The target was the two-component system alkaline phosphatase synthesis response regulator PhoP, from Flavobacteriaceae.

Target sequence: MGKKILVVDDDPFLGEMIKDMLEWYEYDIVLSKTACDTVENSISNNVDLIILDKLISGTDGTEVCQWIRGNDETNAIPILMMTAMHEAREVCLEAGATDFISKPFEMEAFVTAVKNLTE

Starting antibody Fv, numbered sequentially along each chain: VH: QVQLVQSGAEVKKPGSSVKVSCKASGGIFSNYIIIWVRQAPGQGLEWMGRILPLIGSTNYAQKFQGRVTITADKSTTTAYMELSSLRSEDTAVYYCARISFSYPHYLYSDWGQGTLVTVSS VL: DIQMTQSPSTLSASVGDRVTITCRASQSIDNYLAWYQQKPGKAPKLLIYKASNLQSGVPSRFSGSGSGTEFTLTISSLQPDDFATYYCQQDYYPTSTFGQGTKLEIK

Structure prediction before any mutation:
Amino acid sequence: MGKKILVVDDDPFLGEMIKDMLEWYEYDIVLSKTACDTVENSISNNVDLIILDKLISGTDGTEVCQWIRGNDETNAIPILMMTAMHEAREVCLEAGATDFISKPFEMEAFVTAVKNLTE
Amino acid sequence: QVQLVQSGAEVKKPGSSVKVSCKASGGIFSNYIIIWVRQAPGQGLEWMGRILPLIGSTNYAQKFQGRVTITADKSTTTAYMELSSLRSEDTAVYYCARISFSYPHYLYSDWGQGTLVTVSS
Amino acid sequence: DIQMTQSPSTLSASVGDRVTITCRASQSIDNYLAWYQQKPGKAPKLLIYKASNLQSGVPSRFSGSGSGTEFTLTISSLQPDDFATYYCQQDYYPTSTFGQGTKLEIK
Repeated sequence: MGKKILVVDDDPFLGEMIKDMLEWYEYDIVLSKTACDTVENSISNNVDLIILDKLISGTDGTEVCQWIRGNDETNAIPILMMTAMHEAREVCLEAGATDFISKPFEMEAFVTAVKNLTE
Repeated sequence: QVQLVQSGAEVKKPGSSVKVSCKASGGIFSNYIIIWVRQAPGQGLEWMGRILPLIGSTNYAQKFQGRVTITADKSTTTAYMELSSLRSEDTAVYYCARISFSYPHYLYSDWGQGTLVTVSS
Repeated sequence: DIQMTQSPSTLSASVGDRVTITCRASQSIDNYLAWYQQKPGKAPKLLIYKASNLQSGVPSRFSGSGSGTEFTLTISSLQPDDFATYYCQQDYYPTSTFGQGTKLEIK
């Protein structure tokens, strides 16, 4: 029984590819295309990690980080933020992200970042 | 920049197999998604399948399930497509293409030159 | 698999004409549709991705529109170099499908 990861990304191509890749490494993946239910999904699925795109259908992912940190049931869950290549590391960390990865990213670096946050 | 170079044309007998290679140069091979597409003479493009070279994960079109095998060798940055139980209707030009894992462009922007496979008795 | 149906199968037109090619998906694919140009003996060339985005190096006379199940490729003023076959493609991971193609011929 692997760690459970919530992936929040409105791009179904990227989301399904991340799911396929991480399931190969025996993670249990929940995909969401919407930002507004992230806290609810984190609780109901007993999530061990949230992977979060910075832009989700017009919602800024930094706001989602703040929602997660502001809820007593989710405030300690690690958050890996996926950002556009010009995004500053500090913006993500100030919003409450645990770590970040810039797009475009190397798939091996992505898997390593996930492992560091779940192990 | 990225180049995909395929193996040469082949002539095959019905019932045999063919394995076409696609060598990638430029970029980081483990970040690619490699896809295979074929085109029979005078016909349209037909998507066959894809591979994520990093983990070897594959998906195939329903039509080719059970006959196609796509593999990748990270050390030589080469992908392979093998089609078994060949029939005359498998005569086609076979293309490889890549998708860069780069926001926002997940599309087939880089194509190999094509490999003609002729199946004749 | 999702079916992609193009129309027309063949289109005759003259240099300077405005032409429109349509593509219909058997179910919603949001905007995950691409358009390709192919000339005899050559690999397809990407023109439009995500329904309406022009690929780098493609002339601005090419444009795409649509979402859901109905999509169009428009060439505003045909040039001699534009006589080719055009394909739509849905790429809704993990699999993909091409339309059957539209051959654009000189009148």

All structures and binding effects described here came from computation rather than measurement.

## Variant 1

Heavy-chain N31I+L52I+L54I with light-chain Y32N was computed to be unfavorable against the starting design, which remained the reference. Heavy-chain N31 had hydrogen-bonded to the target backbone at F105 and M107, which an isoleucine side chain cannot do. Heavy-chain L52 had grazed target M17 and D20, and L54 had rested against target M107 and E108. Light-chain Y32 had hydrogen-bonded to target D11. Lost hydrogen bonds were a plausible cause, but the variant could not be placed reliably enough to tell.

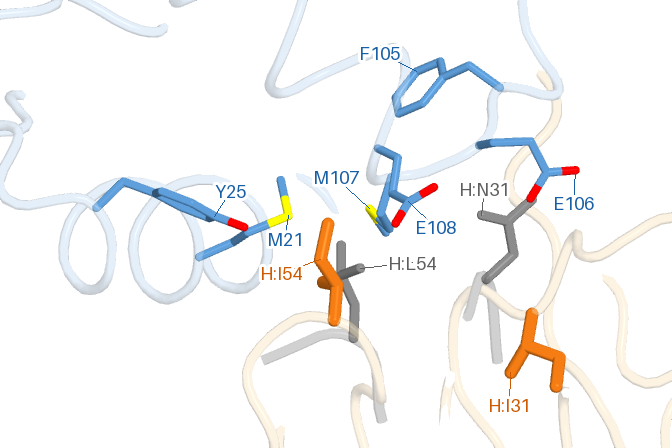
Heavy-chain L54I and N31I near target F105, E106, M107 and E108, with old side chains gray, new ones orange and target residues blue. Dashes in these pictures mark polar contacts in a single prediction; the text goes by what most predictions agree on, which may be fewer bonds.

## Variant 2

With heavy-chain L54A+F101R+Y103A and light-chain Y92F, the modelled interaction got much weaker, and the edits were dropped. No dependable pose emerged. In the reference, heavy-chain F101 sat among target L14, M17, F105 and M107, a hydrophobic patch likely to resist a charged arginine. The alanines also removed side chains that had touched target M107, E108 and K103, while light-chain Y92F kept the ring that had met target P12. F101R was the obvious suspect, though it was not tested alone.

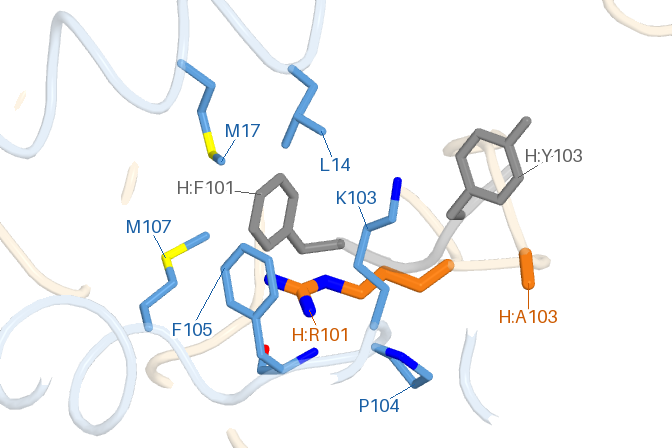
Heavy-chain F101R and Y103A, laid onto the reference pose beside target L14, M17, K103, F105 and M107.

## Variant 3

Heavy-chain N31D with light-chain Y92N was computed to be favorable and became the reference. Heavy-chain D31 kept the hydrogen bond to the target M107 backbone, but lost the one to F105 and brought a negative charge close to target E106. Light-chain N92 gave up the tyrosine's contact with target P12, and the salt bridge from light-chain D30 to target K33 disappeared. These apparent losses did not explain the gain.

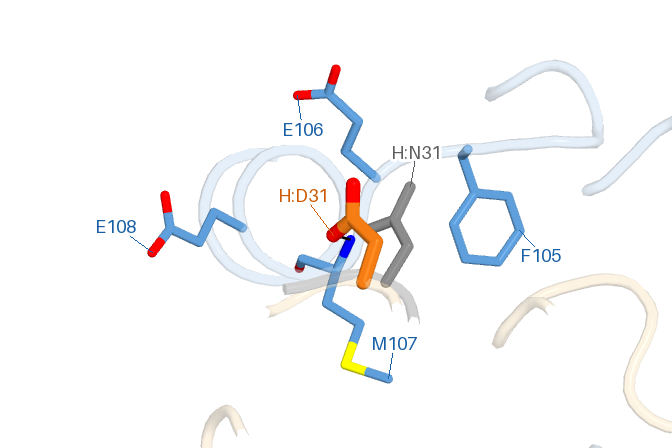
Heavy-chain N31D beside target F105, E106, M107 and E108.

## Variant 4

Heavy-chain S102D+Y103L left the modelled interaction essentially unchanged, so the reference stayed. The aspartate lay against target P104 just as the serine had. The leucine did not maintain the tyrosine's contact with target K103, suggesting that this contact contributed little.

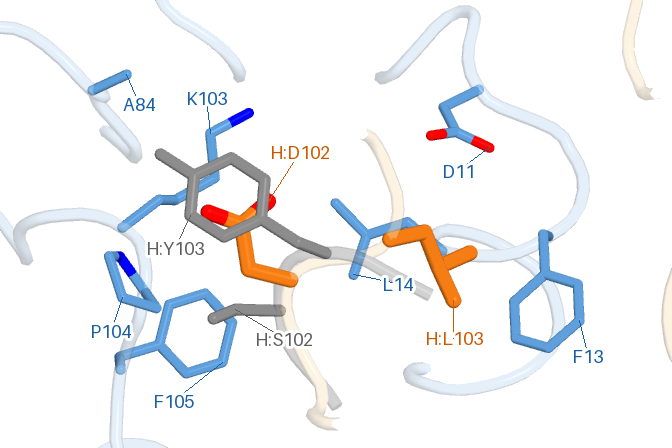
Heavy-chain S102D and Y103L with target residues including A84, K103, P104 and F105.

## Variant 5

After heavy-chain L54I+I55V, the modelled interaction got stronger, and both edits were carried forward. Heavy-chain I54 still met target M107 and E108 and now reached M21 too, while the smaller V55 stayed against target W24 and Y25. Heavy-chain S30 also gained contact with target E108. Reshaping these CDR-H2 side chains while keeping them aliphatic probably improved their fit to a largely hydrophobic surface, but the credit belonged to the pair.

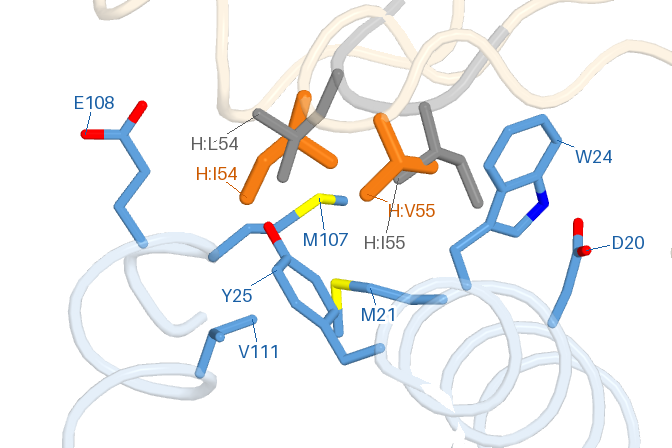
Heavy-chain L54I and I55V near target M21, W24, Y25, M107 and E108.

## Variant 6

Heavy-chain L52E+S57H was computed to be unfavorable and was not kept. Like the leucine, heavy-chain E52 touched target M17, but it also placed a carboxylate beside target D20, where repulsion was likely. Heavy-chain H57 preserved the hydrogen bond to target D20 but lost the serine's hydrogen bond and packing with W24. The pose shifted, bringing new contacts with target F13 and F105 while separating heavy-chain S30 and I54 from target E108.

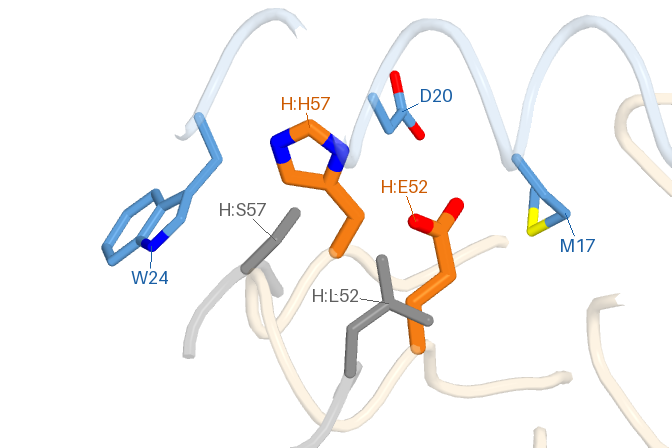
Heavy-chain L52E and S57H beside target M17, D20 and W24.

## Variant 7

On its own, heavy-chain Y103S was computed to be about neutral, and the reference was retained. The tyrosine had leaned on target A84 and K103, whereas the serine made no lasting contact. The ring therefore appeared dispensable despite touching the target.

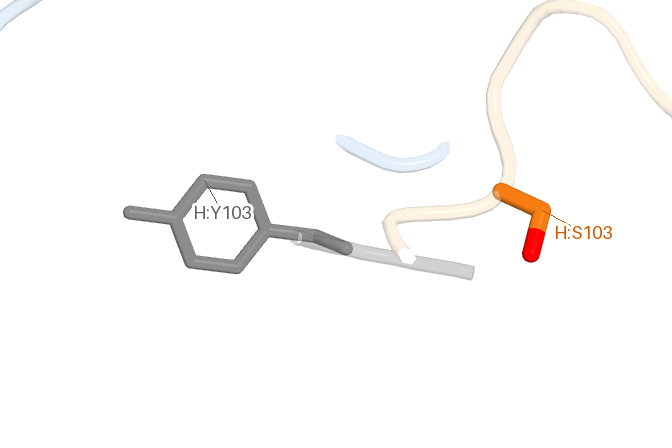
Heavy-chain Y103S with the reference binder laid onto the new pose and no target residue near enough to draw.

## Variant 8

Combining heavy-chain I33L+F101N+Y106D with light-chain D91T made the modelled interaction weaker, so none was kept. Heavy-chain N101 only brushed target F13 and M17, where phenylalanine had packed against M17, P104 and M107. Heavy-chain D106 lost the tyrosine's hydrogen bond to target D11 and its packing with F13 and L14. Heavy-chain L33 kept target F13 but lost M17, and light-chain position 91 remained marginal. Gains elsewhere, including a salt bridge from heavy-chain R50 to target D20, apparently could not offset the lost hydrophobic packing.

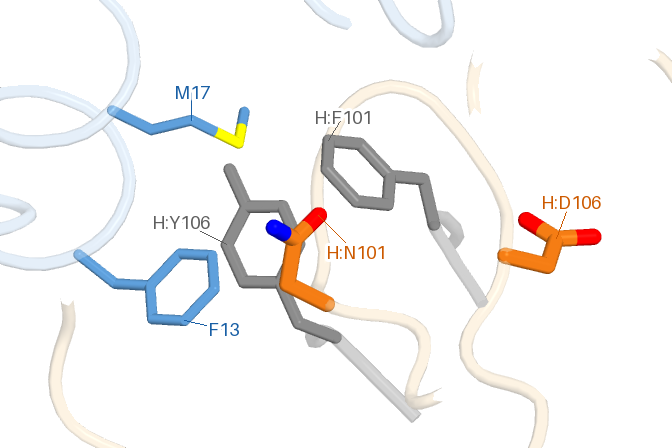
Heavy-chain F101N and Y106D near target F13 and M17, with the reference binder laid onto the new pose.

## Variant 9

The single edit heavy-chain Y108R was computed to be favorable, giving a new reference. Neither side chain made steady contact with the target, so the effect was presumably indirect. Heavy-chain R50 gained a salt bridge to target D20, heavy-chain L52 reached target M107, and heavy-chain D31 no longer held its charge close to target E106. Heavy-chain I99, however, lost contact with target F13.

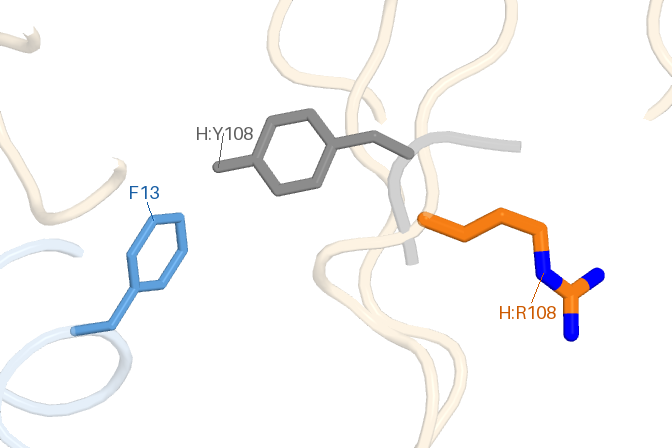
Heavy-chain Y108R shown with target F13.

## Variant 10

Heavy-chain P53V with light-chain P94Y strengthened the modelled interaction, and both joined the reference. Light-chain Y94 hydrogen-bonded to and packed against target E16, where proline had offered no steady contact. Heavy-chain position 53 did not engage the target with either residue. Light-chain K50 also gained a salt bridge to target D11, while heavy-chain S30 lost a hydrogen bond to target E108. The tyrosine's reach was the simplest explanation, although replacing either proline could have altered a loop's shape.

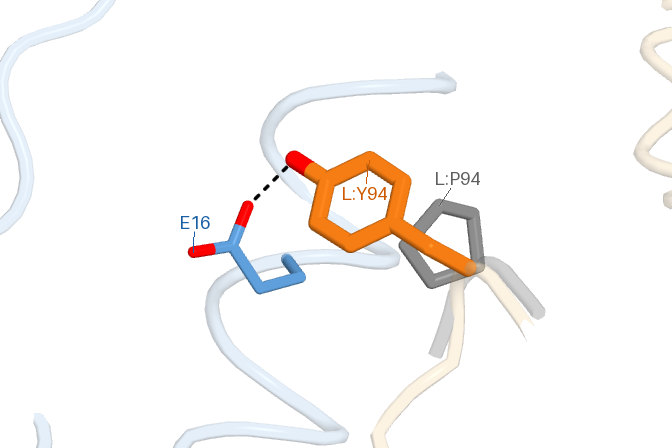
Light-chain P94Y beside target E16.

## Variant 11

Heavy-chain D31Y with light-chain D91V was computed to be strongly unfavorable and was discarded. The variant had no trustworthy pose. Heavy-chain D31 had lain against target E106 and hydrogen-bonded to the M107 backbone, and light-chain D91 had touched target F13. As in variant 1, replacing a small polar residue at heavy-chain 31 may have disrupted that backbone contact, but the light-chain edit could also have been responsible.

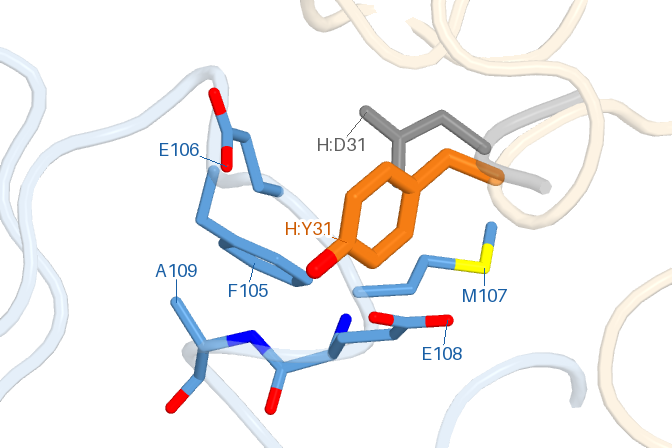
Heavy-chain D31Y, laid onto the reference pose beside target F105 through A109.

## Variant 12

With heavy-chain P104E+L107G+R108Y and light-chain Y94W, the modelled interaction got stronger, and this variant became the reference. Light-chain W94 retained the hydrogen bond and packing with target E16, and its larger ring extended to D20, which may have helped. None of the new heavy-chain residues held a steady target contact, and light-chain K50 lost its salt bridge to target D11. Heavy-chain R108, which had only grazed target F13, reverted to tyrosine, so this gain did not require the arginine.

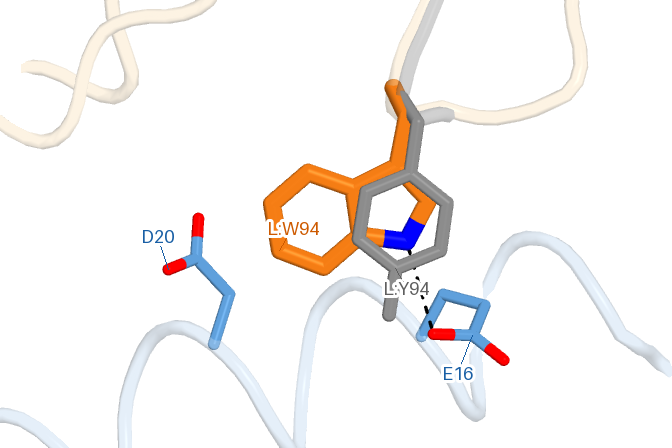
Light-chain Y94W beside target E16 and D20.

## Variant 13

Heavy-chain I54N+I99N with light-chain Y32S+D91Q was computed to be unfavorable, leaving the reference in place. Heavy-chain N54 gained a hydrogen bond to target Y25 and kept M107, but lost M21 and E108. Heavy-chain N99 scarcely reached target F13, against which isoleucine had packed. Light-chain S32 lost the tyrosine's hydrogen bond to target D11 and nearly all its contact with P12 and F13, while light-chain position 91 stayed peripheral. The new hydrogen bond seemed a poor trade for so much nonpolar contact.

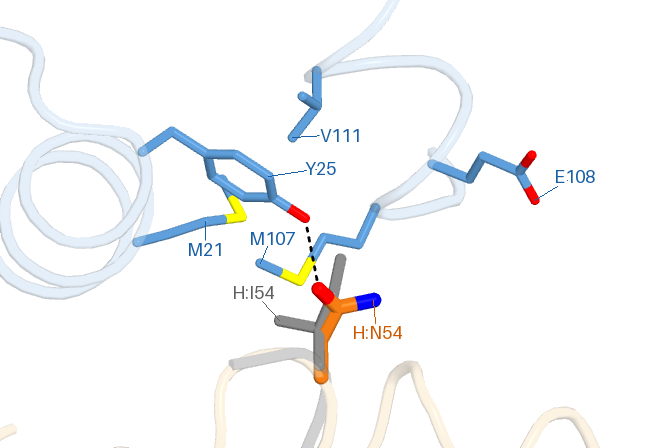
Heavy-chain I54N near target M21, Y25, M107, E108 and V111.

## Variant 14

Heavy-chain Y103G made no appreciable difference to the modelled interaction and was not adopted. Glycine gave up the contacts with target A84 and K103, while light-chain Y32 gained packing against target D11. Like leucine and serine before it, glycine suggested that heavy-chain position 103 mattered little.

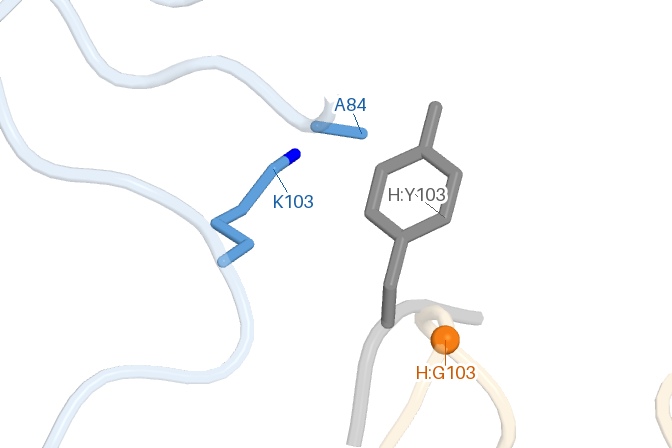
Heavy-chain Y103G beside target A84 and K103.

## The resulting design

The best design was variant 12, whose modelled interaction was much stronger than that of the start and whose interface was predicted with confidence. It carried heavy-chain N31D+P53V+L54I+I55V+P104E+L107G and light-chain Y92N+P94W.

Final sequence: VH: QVQLVQSGAEVKKPGSSVKVSCKASGGIFSDYIIIWVRQAPGQGLEWMGRILVIVGSTNYAQKFQGRVTITADKSTTTAYMELSSLRSEDTAVYYCARISFSYEHYGYSDWGQGTLVTVSS VL: DIQMTQSPSTLSASVGDRVTITCRASQSIDNYLAWYQQKPGKAPKLLIYKASNLQSGVPSRFSGSGSGTEFTLTISSLQPDDFATYYCQQDNYWTSTFGQGTKLEIK

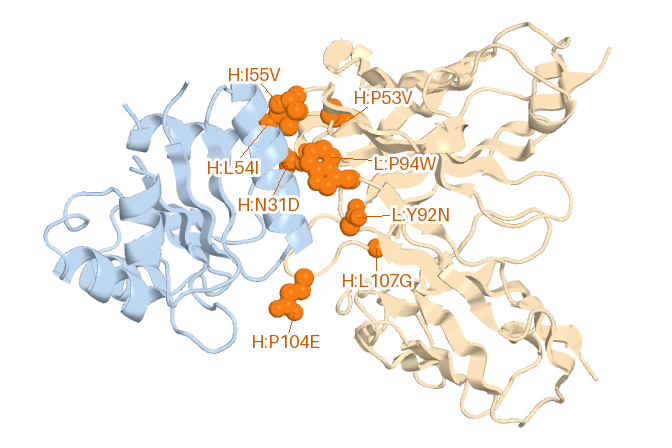
The whole final complex, with the target pale blue, the binder pale orange and side chains that differ from the start as orange spheres.

The predictions favored hydrophobic coverage of target F13, L14, M17, M21 and M107, supplied by aromatic heavy-chain F101 and aliphatic I33, L52, I54 and I99, with heavy-chain V55 against target W24 and Y25. Along the target's acidic D11, E16 and D20, they favored aromatics that could both pack and hydrogen-bond: heavy-chain Y106 and light-chain Y32, Y93 and W94. Heavy-chain R50 and S57 added polar contacts to target D20, and a small polar residue at heavy-chain 31 suited the target M107 backbone. Heavy-chain 103 tolerated smaller residues.

The predictions argued against charged or small polar replacements at the hydrophobic positions, an acid beside target D20, and bulky residues at heavy-chain 31. Most of these preferences were inferred from grouped edits, and those for heavy-chain R50 and light-chain Y93 rested on modelled contacts alone.